The starting design is a 64-residue minibinder that lays its first and third helices against the target, the Stage 0 sporulation protein A homolog from Clostridium.

Target sequence: MDKNKLMSKILIVDDNNANILLLEKMLKISGYSNIKTLTDSRQVLDLYSVYEPDLILLDFRMPFMDGLEIIDSLNLSNSYKNTPIIMLSAENEKEYHEKALDKGALDFITKPFNYNDIISKIKSIL

Starting binder sequence: SSEELRELFEVLAKQVSRTSNPTIRSMLRRFEEMLDDEDADDESILQAATALVQALAEDERRRQ

A model of the two together, with the target as the first chain:
């Protein structure tokens, strides 16, 4: 295990507190120690510019701004560095996957979350 | 990690308190039993929590 990769900055954006905490605990148990979380979709750009994450886990359906709108806002931002984005999607949201890829999303994780699948995917990106 | 998983339990228990679905309440009970089991590993406990989160999401859709 590359210990420098465990210090990678991971941002989790999901309006559901249970999803956030579950993902955070899965990552911490795997050794990732630099994690920030947001439940308010409207705060993503500001936190991005300060935290400078190496990876964003981004829920699709959220109040105020959905995941596609957040990607659009990042693409318009002067501070966005094409940070890898993995979308968190329900099975019934697969119709939006092509749009997310066109906007720059790297990949998807389908709910319900599977610990080994999530960690394997994150290791392949970081 | 035991403290972290108990924090997860507390958050999920709060959400479970909002439904009378007996299957979901039973899932929470099993999750709590795993937390008290010295032989249960963190990955198994996380998978139980994952199933509970999914069941809560499905229950919310059915009440819509």
């Amino acid at each position: 295990m590359d210990k420098n990769k465990l210090m990678s900055k991971i941002l989790i954006v999901d309006d559901n507190n249970a999803n956030i905490l579950l993902l955070e605990k899965m990552l911490k148990i795997s050794g990732y120690s630099n994690i920030k979380t947001l439940t308010d979709s409207r705060q993503v750009l500001d936190l991005y510019s300060v935290y400078e994450p190496d990876l964003i886990l981004l829920d699709f359906r959220m109040p105020f701004m959905d995941g596609l709108e957040i990607i659009d806002s990042l693409n318009l931002s002067n501070s966005y560095k094409n940070t890898p984005i993995i979308m968190l999607s329900a099975e019934n949201e697969k119709e939006y996957h092509e749009k997310a890829l066109d906007k720059g999303a790297l990949d998807f994780i389908t709910k319900p979350f599977n610990y080994n699948d999530i960690i394997s995917k994150i290791k392949s990106i970081l | 990690s035991s403290e972290e998983l108990r924090e997860l339990f507390e958050v999920l228990a709060k959400q479970v308190s909002r439904t009378s679905n007996p299957t979901i309440r039973s899932m929470l009970r099993r999750f709590e039993e795993m937390l008290d089991d010295e032989d249960a590993d963190d990955e198994s406990i996380l998978q139980a929590a994952t199933a509970l989160v999914q069941a809560l999401a499905e229950d919310e859709r059915r009440r819509q």

Binder helix 1 meets the target helix that carries Leu21, Leu22, Lys25, Lys28 and Ile29. Binder helix 3 lies along the same helix and reaches the target's Pro112, Phe113, Tyr115 and Asn116. All structures and effects described here are computed predictions, not measurements. Each step edits the binder and is compared with the template, the best design up to that point.

Step 1 is Gln54→Arg in helix 3, where the glutamine rests against target Pro112. According to the prediction, the edit makes the binder worse at holding the target. Arginine keeps the proline contact, so the contacts do not explain the loss, although a positive charge near target Lys111 may be unwelcome.

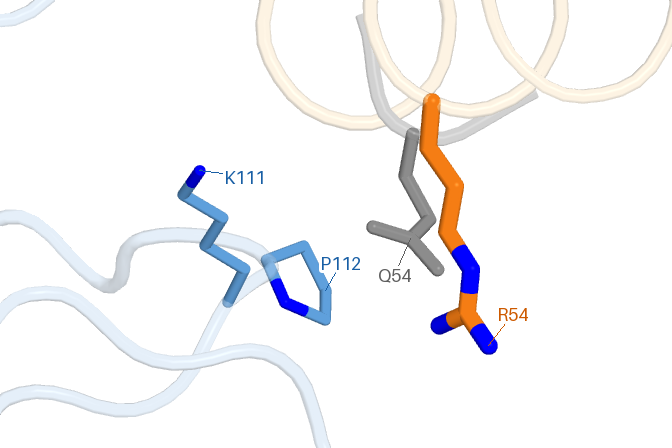
Gln54→Arg beside target Lys111 and Pro112, with the old side chain in gray, the new one in orange and target residues in blue. The close-ups each come from a single predicted structure, whose polar contacts are dashed; only those that persist from model to model count as bonds in the text.

Step 2 is Ala49→Lys in helix 3, where the alanine only grazes target Leu22. The modeled complex suggests that binding loosens greatly, and no reliable pose emerges. A long, charged side chain probably cannot be accommodated so close to the target's hydrophobic surface.

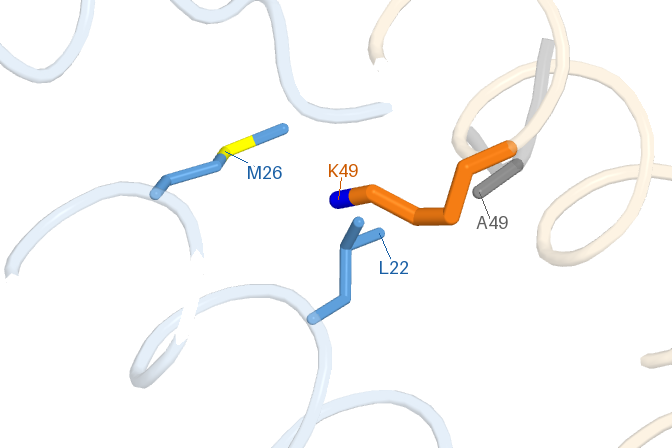
Ala49→Lys, overlaid on the earlier pose, with target Leu22 and Met26.

Step 3 is Thr50→Gly, removing a helix 3 side chain that sits against target Leu22, Pro112 and Phe113. The variant is likely a better binder and becomes the template. Glycine makes only faint contact with these residues. Although glycine usually costs helix stability, removing the branched, partly polar threonine may let the helix settle more comfortably here.

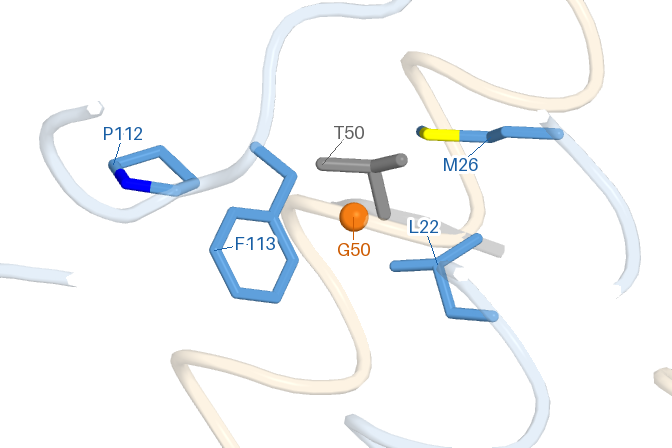
Thr50→Gly with target Leu22, Met26, Pro112 and Phe113.

Step 4 is Leu46→Lys, at a helix 3 leucine nestled among target Met26, Ile29 and Tyr115. Interaction with the target is predicted to be strongly disfavored, and the binder cannot be placed with confidence. Lysine would presumably trade a hydrophobic fit for a poorly solvated charge.

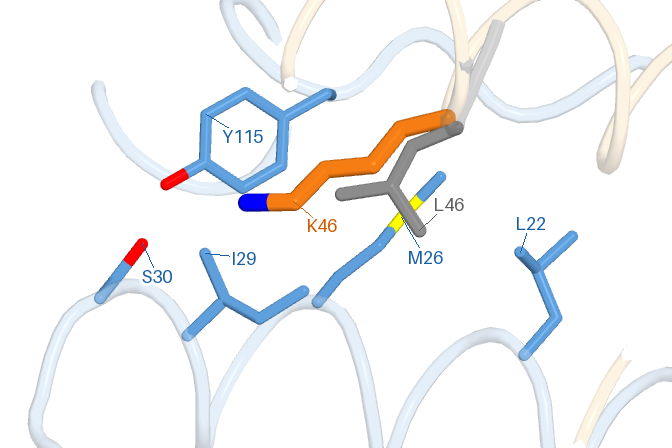
Leu46→Lys, overlaid on the earlier pose, with target Met26, Ile29 and Tyr115.

Step 5 is Ala57→Glu, late in helix 3, where the alanine just reaches target Asn16. Predicted binding is about the same, and the template stays. Glutamate hydrogen-bonds to target Asn16 and Asn19 and forms a salt bridge with Lys111, but also approaches the target's acidic Asp14. Elsewhere, binder Arg61 nears the target's own Arg61, and binder Glu4 loses its salt bridge to target Lys25. Gains and penalties may cancel.

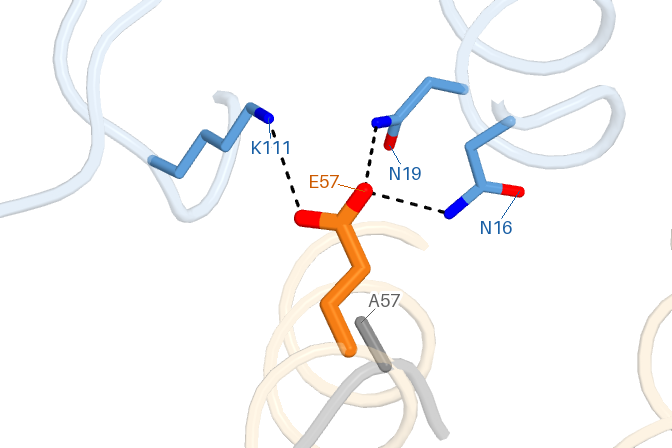
Ala57→Glu with target Asn16, Asn19 and Lys111.

Step 6 is Leu8→Gln in helix 1, where the leucine lies against target Leu21 and Leu22. The edit greatly weakens predicted binding and leaves the pose uncertain. Glutamine is similar in size, so its polar amide is probably a poor partner for the target leucines.

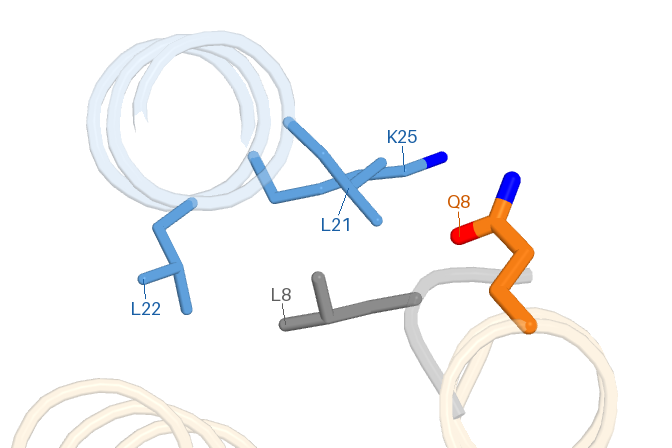
Leu8→Gln with target Leu21, Leu22 and Lys25.

Step 7 is Leu8→Arg, at the same contact with target Leu21 and Leu22. The prediction makes this binder far worse at holding the target, again without a dependable pose. Arginine would bring a charge onto a greasy patch, close to the like charge of target Lys25.

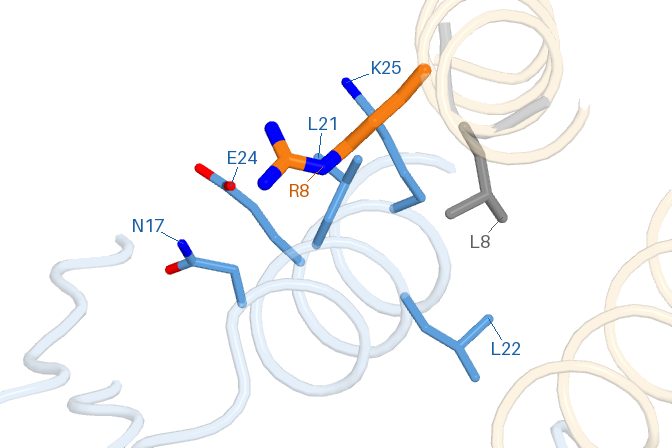
Leu8→Arg, overlaid on the earlier pose, with target Leu21, Leu22 and Lys25.

Step 8 is Glu43→Ala, early in helix 3, where the template's glutamate leans on target Tyr115. The modeled complex suggests tighter binding, and the edit joins Gly50 in the template. Alanine preserves the tyrosine contact, perhaps without the cost of partly shielding a carboxylate from water.

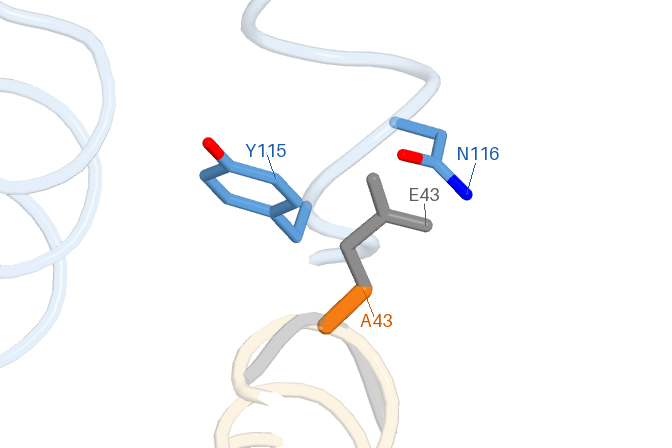
Glu43→Ala with target Tyr115 and Asn116.

Step 9 is Val53→Glu, at a helix 3 valine that fits against target Ala18, Asn19 and Leu22. The variant is likely a much poorer binder. Glutamate gives up that packing and hydrogen-bonds to target Asn16 instead, which apparently cannot replace a close nonpolar fit.

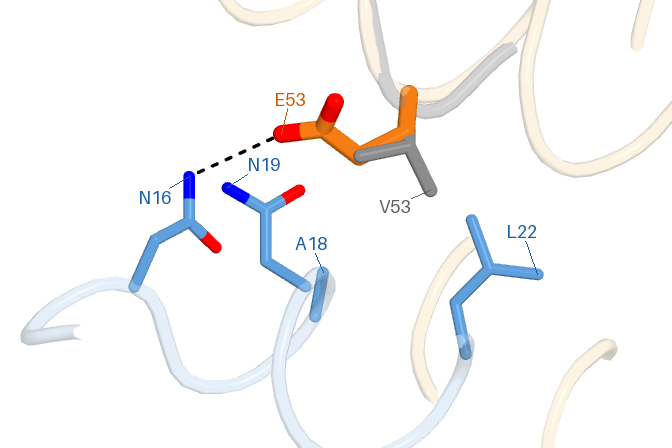
Val53→Glu with target Asn16, Ala18, Asn19 and Leu22.

Step 10 is Leu8→Glu, replacing the side chain that covers target Leu21 and Leu22. Interaction is expected to be heavily disfavored. Glutamate leaves the leucines for a salt bridge with target Lys25. Neighboring contacts shift, with binder Glu7 losing its own bridge to Lys25 and binder Leu5 leaving target Ile29. Even a complementary charge seems a poor exchange for leucine's packing.

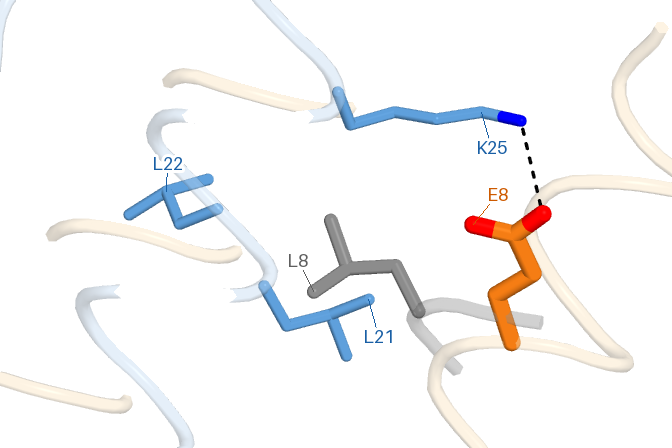
Leu8→Glu with target Leu21, Leu22 and Lys25.

Step 11 is Ala51→Ser in helix 3, where the alanine brushes target Pro112. Computed binding is essentially the same, and the template is retained. Serine's contact is equally marginal, suggesting that a small side chain here matters little to the interface.

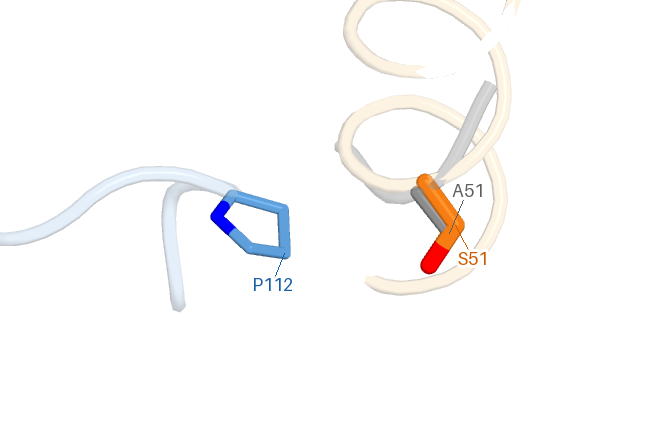
Ala51→Ser with target Pro112.

Step 12 is Glu4→Arg, early in helix 1, where the glutamate lies along target Lys25 and Lys28 and forms a salt bridge with Lys25. The edit weakens predicted binding. Arginine hardly reaches either lysine, and binder Leu46 loses contact with target Ile29. The charge reversal probably turns attraction into repulsion.

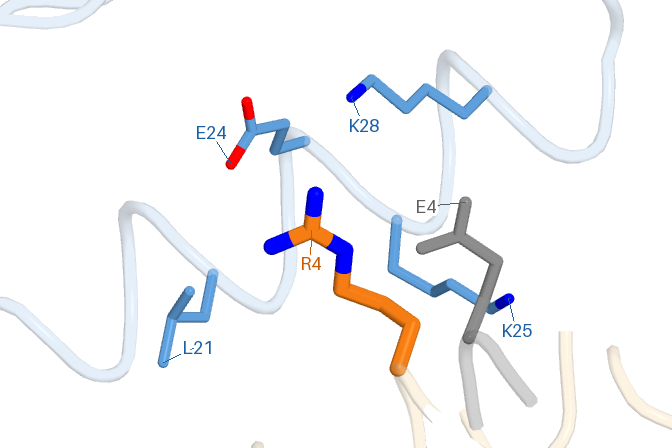
Glu4→Arg with target Lys25 and Lys28.

Step 13 is Gln47→Asn in helix 3, where the template's glutamine hydrogen-bonds to target Asn114. According to the prediction, the binder now holds the target better, and the edit is carried forward with Ala43 and Gly50. Asparagine rests against Asn114 and hydrogen-bonds to the backbone of target Tyr115. The starting glutamine also made that backbone bond, so the advantage may lie in making it with a shorter, less flexible side chain.

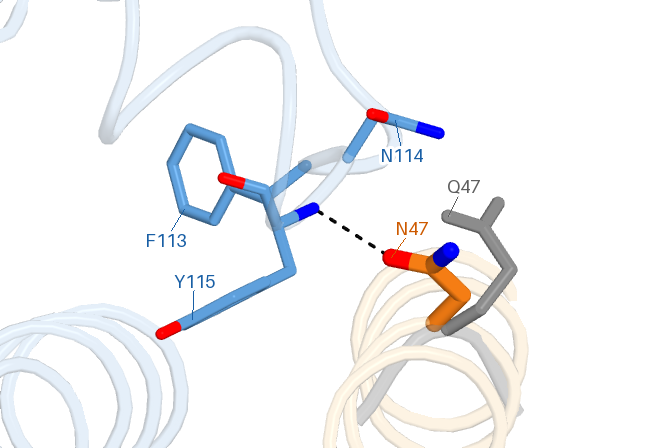
Gln47→Asn with target Phe113, Asn114 and Tyr115.

Step 14 tries Ala57→Glu on the updated template, where the alanine still skims target Asn16. The modeled complex suggests no appreciable change in binding, and alanine stays. The salt bridge to target Lys111 returns, but glutamate now nears target Asp59, and the Arg61 residues of binder and target again approach each other. Repulsion plausibly offsets the bridge.

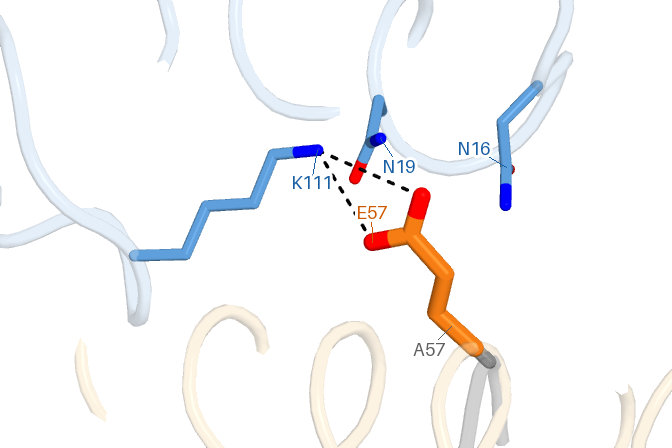
Ala57→Glu on the updated template, with target Asn16, Asn19 and Lys111.

Step 15 is Leu8→Trp, enlarging the side chain that meets target Leu21 and Leu22. The variant is likely a far poorer binder. Tryptophan touches both leucines and also target Ala18, but binder Glu4 loses contact with target Lys28 and Ile29, and binder Leu5 with Ile29. The bulky ring probably displaces helix 1. Together with the polar substitutions, this suggests that position 8 needs leucine's size and shape as well as its hydrophobicity.

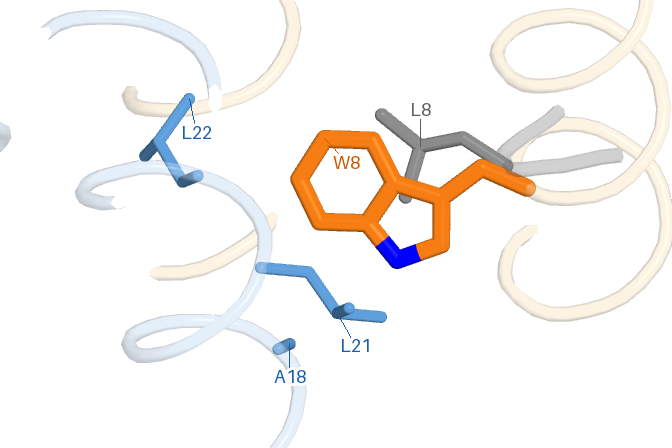
Leu8→Trp, with the old binder overlaid on the new pose, beside target Ala18, Leu21 and Leu22.

Step 16 is Val53→Ala, shortening the side chain that contacts target Ala18, Asn19 and Leu22. Interaction is predicted to be disfavored, though less severely than with glutamate. Alanine retains only a light touch on Asn19. Binder Glu7, Val11 and Leu46 gain contacts, while binder Glu4 loses its salt bridge to target Lys25 and its contacts with Lys28 and Ile29. Both substitutions suggest that valine's nonpolar bulk helps seat the binder.

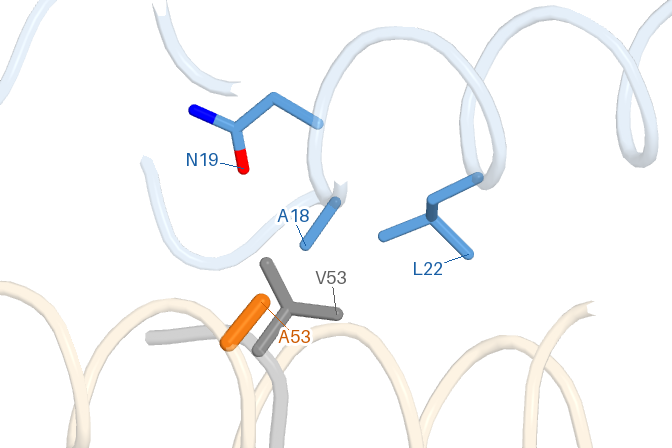
Val53→Ala with target Ala18, Asn19 and Leu22.

The best design overall is Glu43→Ala + Gln47→Asn + Thr50→Gly. It is predicted to bind far better than the starting design, with a confidently modeled interface.

Final binder sequence: SSEELRELFEVLAKQVSRTSNPTIRSMLRRFEEMLDDEDADDASILNAAGALVQALAEDERRRQ

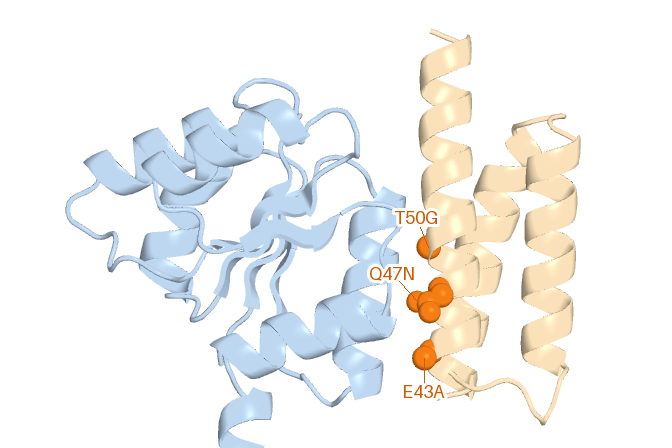
The final complex, with the target in pale blue, the binder in pale orange and the side chains that differ from the start as orange spheres.

For this target, the predictions favor a closely fitted hydrophobic center: binder Leu8 against target Leu21 and Leu22, Leu46 against Met26, Ile29 and Tyr115, and Val53 against Ala18, Asn19 and Leu22. Binder Leu5 and Val11 extend this surface, though neither is varied here. At the edge, an acidic residue at position 4 suits target Lys25, which also pairs with binder Glu7. Facing the target stretch from Pro112 to Tyr115, compact residues are favored: alanine at 43, asparagine at 47 to reach the backbone, and glycine at 50.

The predictions argue against charge at binder positions 8, 46, 49 and 53, a polar or oversized side chain at 8, shrinking Val53, and arginine at 4 or 54. Serine at 51 and glutamate at 57 are tolerated without predicted gain, the latter showing that an added salt bridge need not help when like charges lie nearby.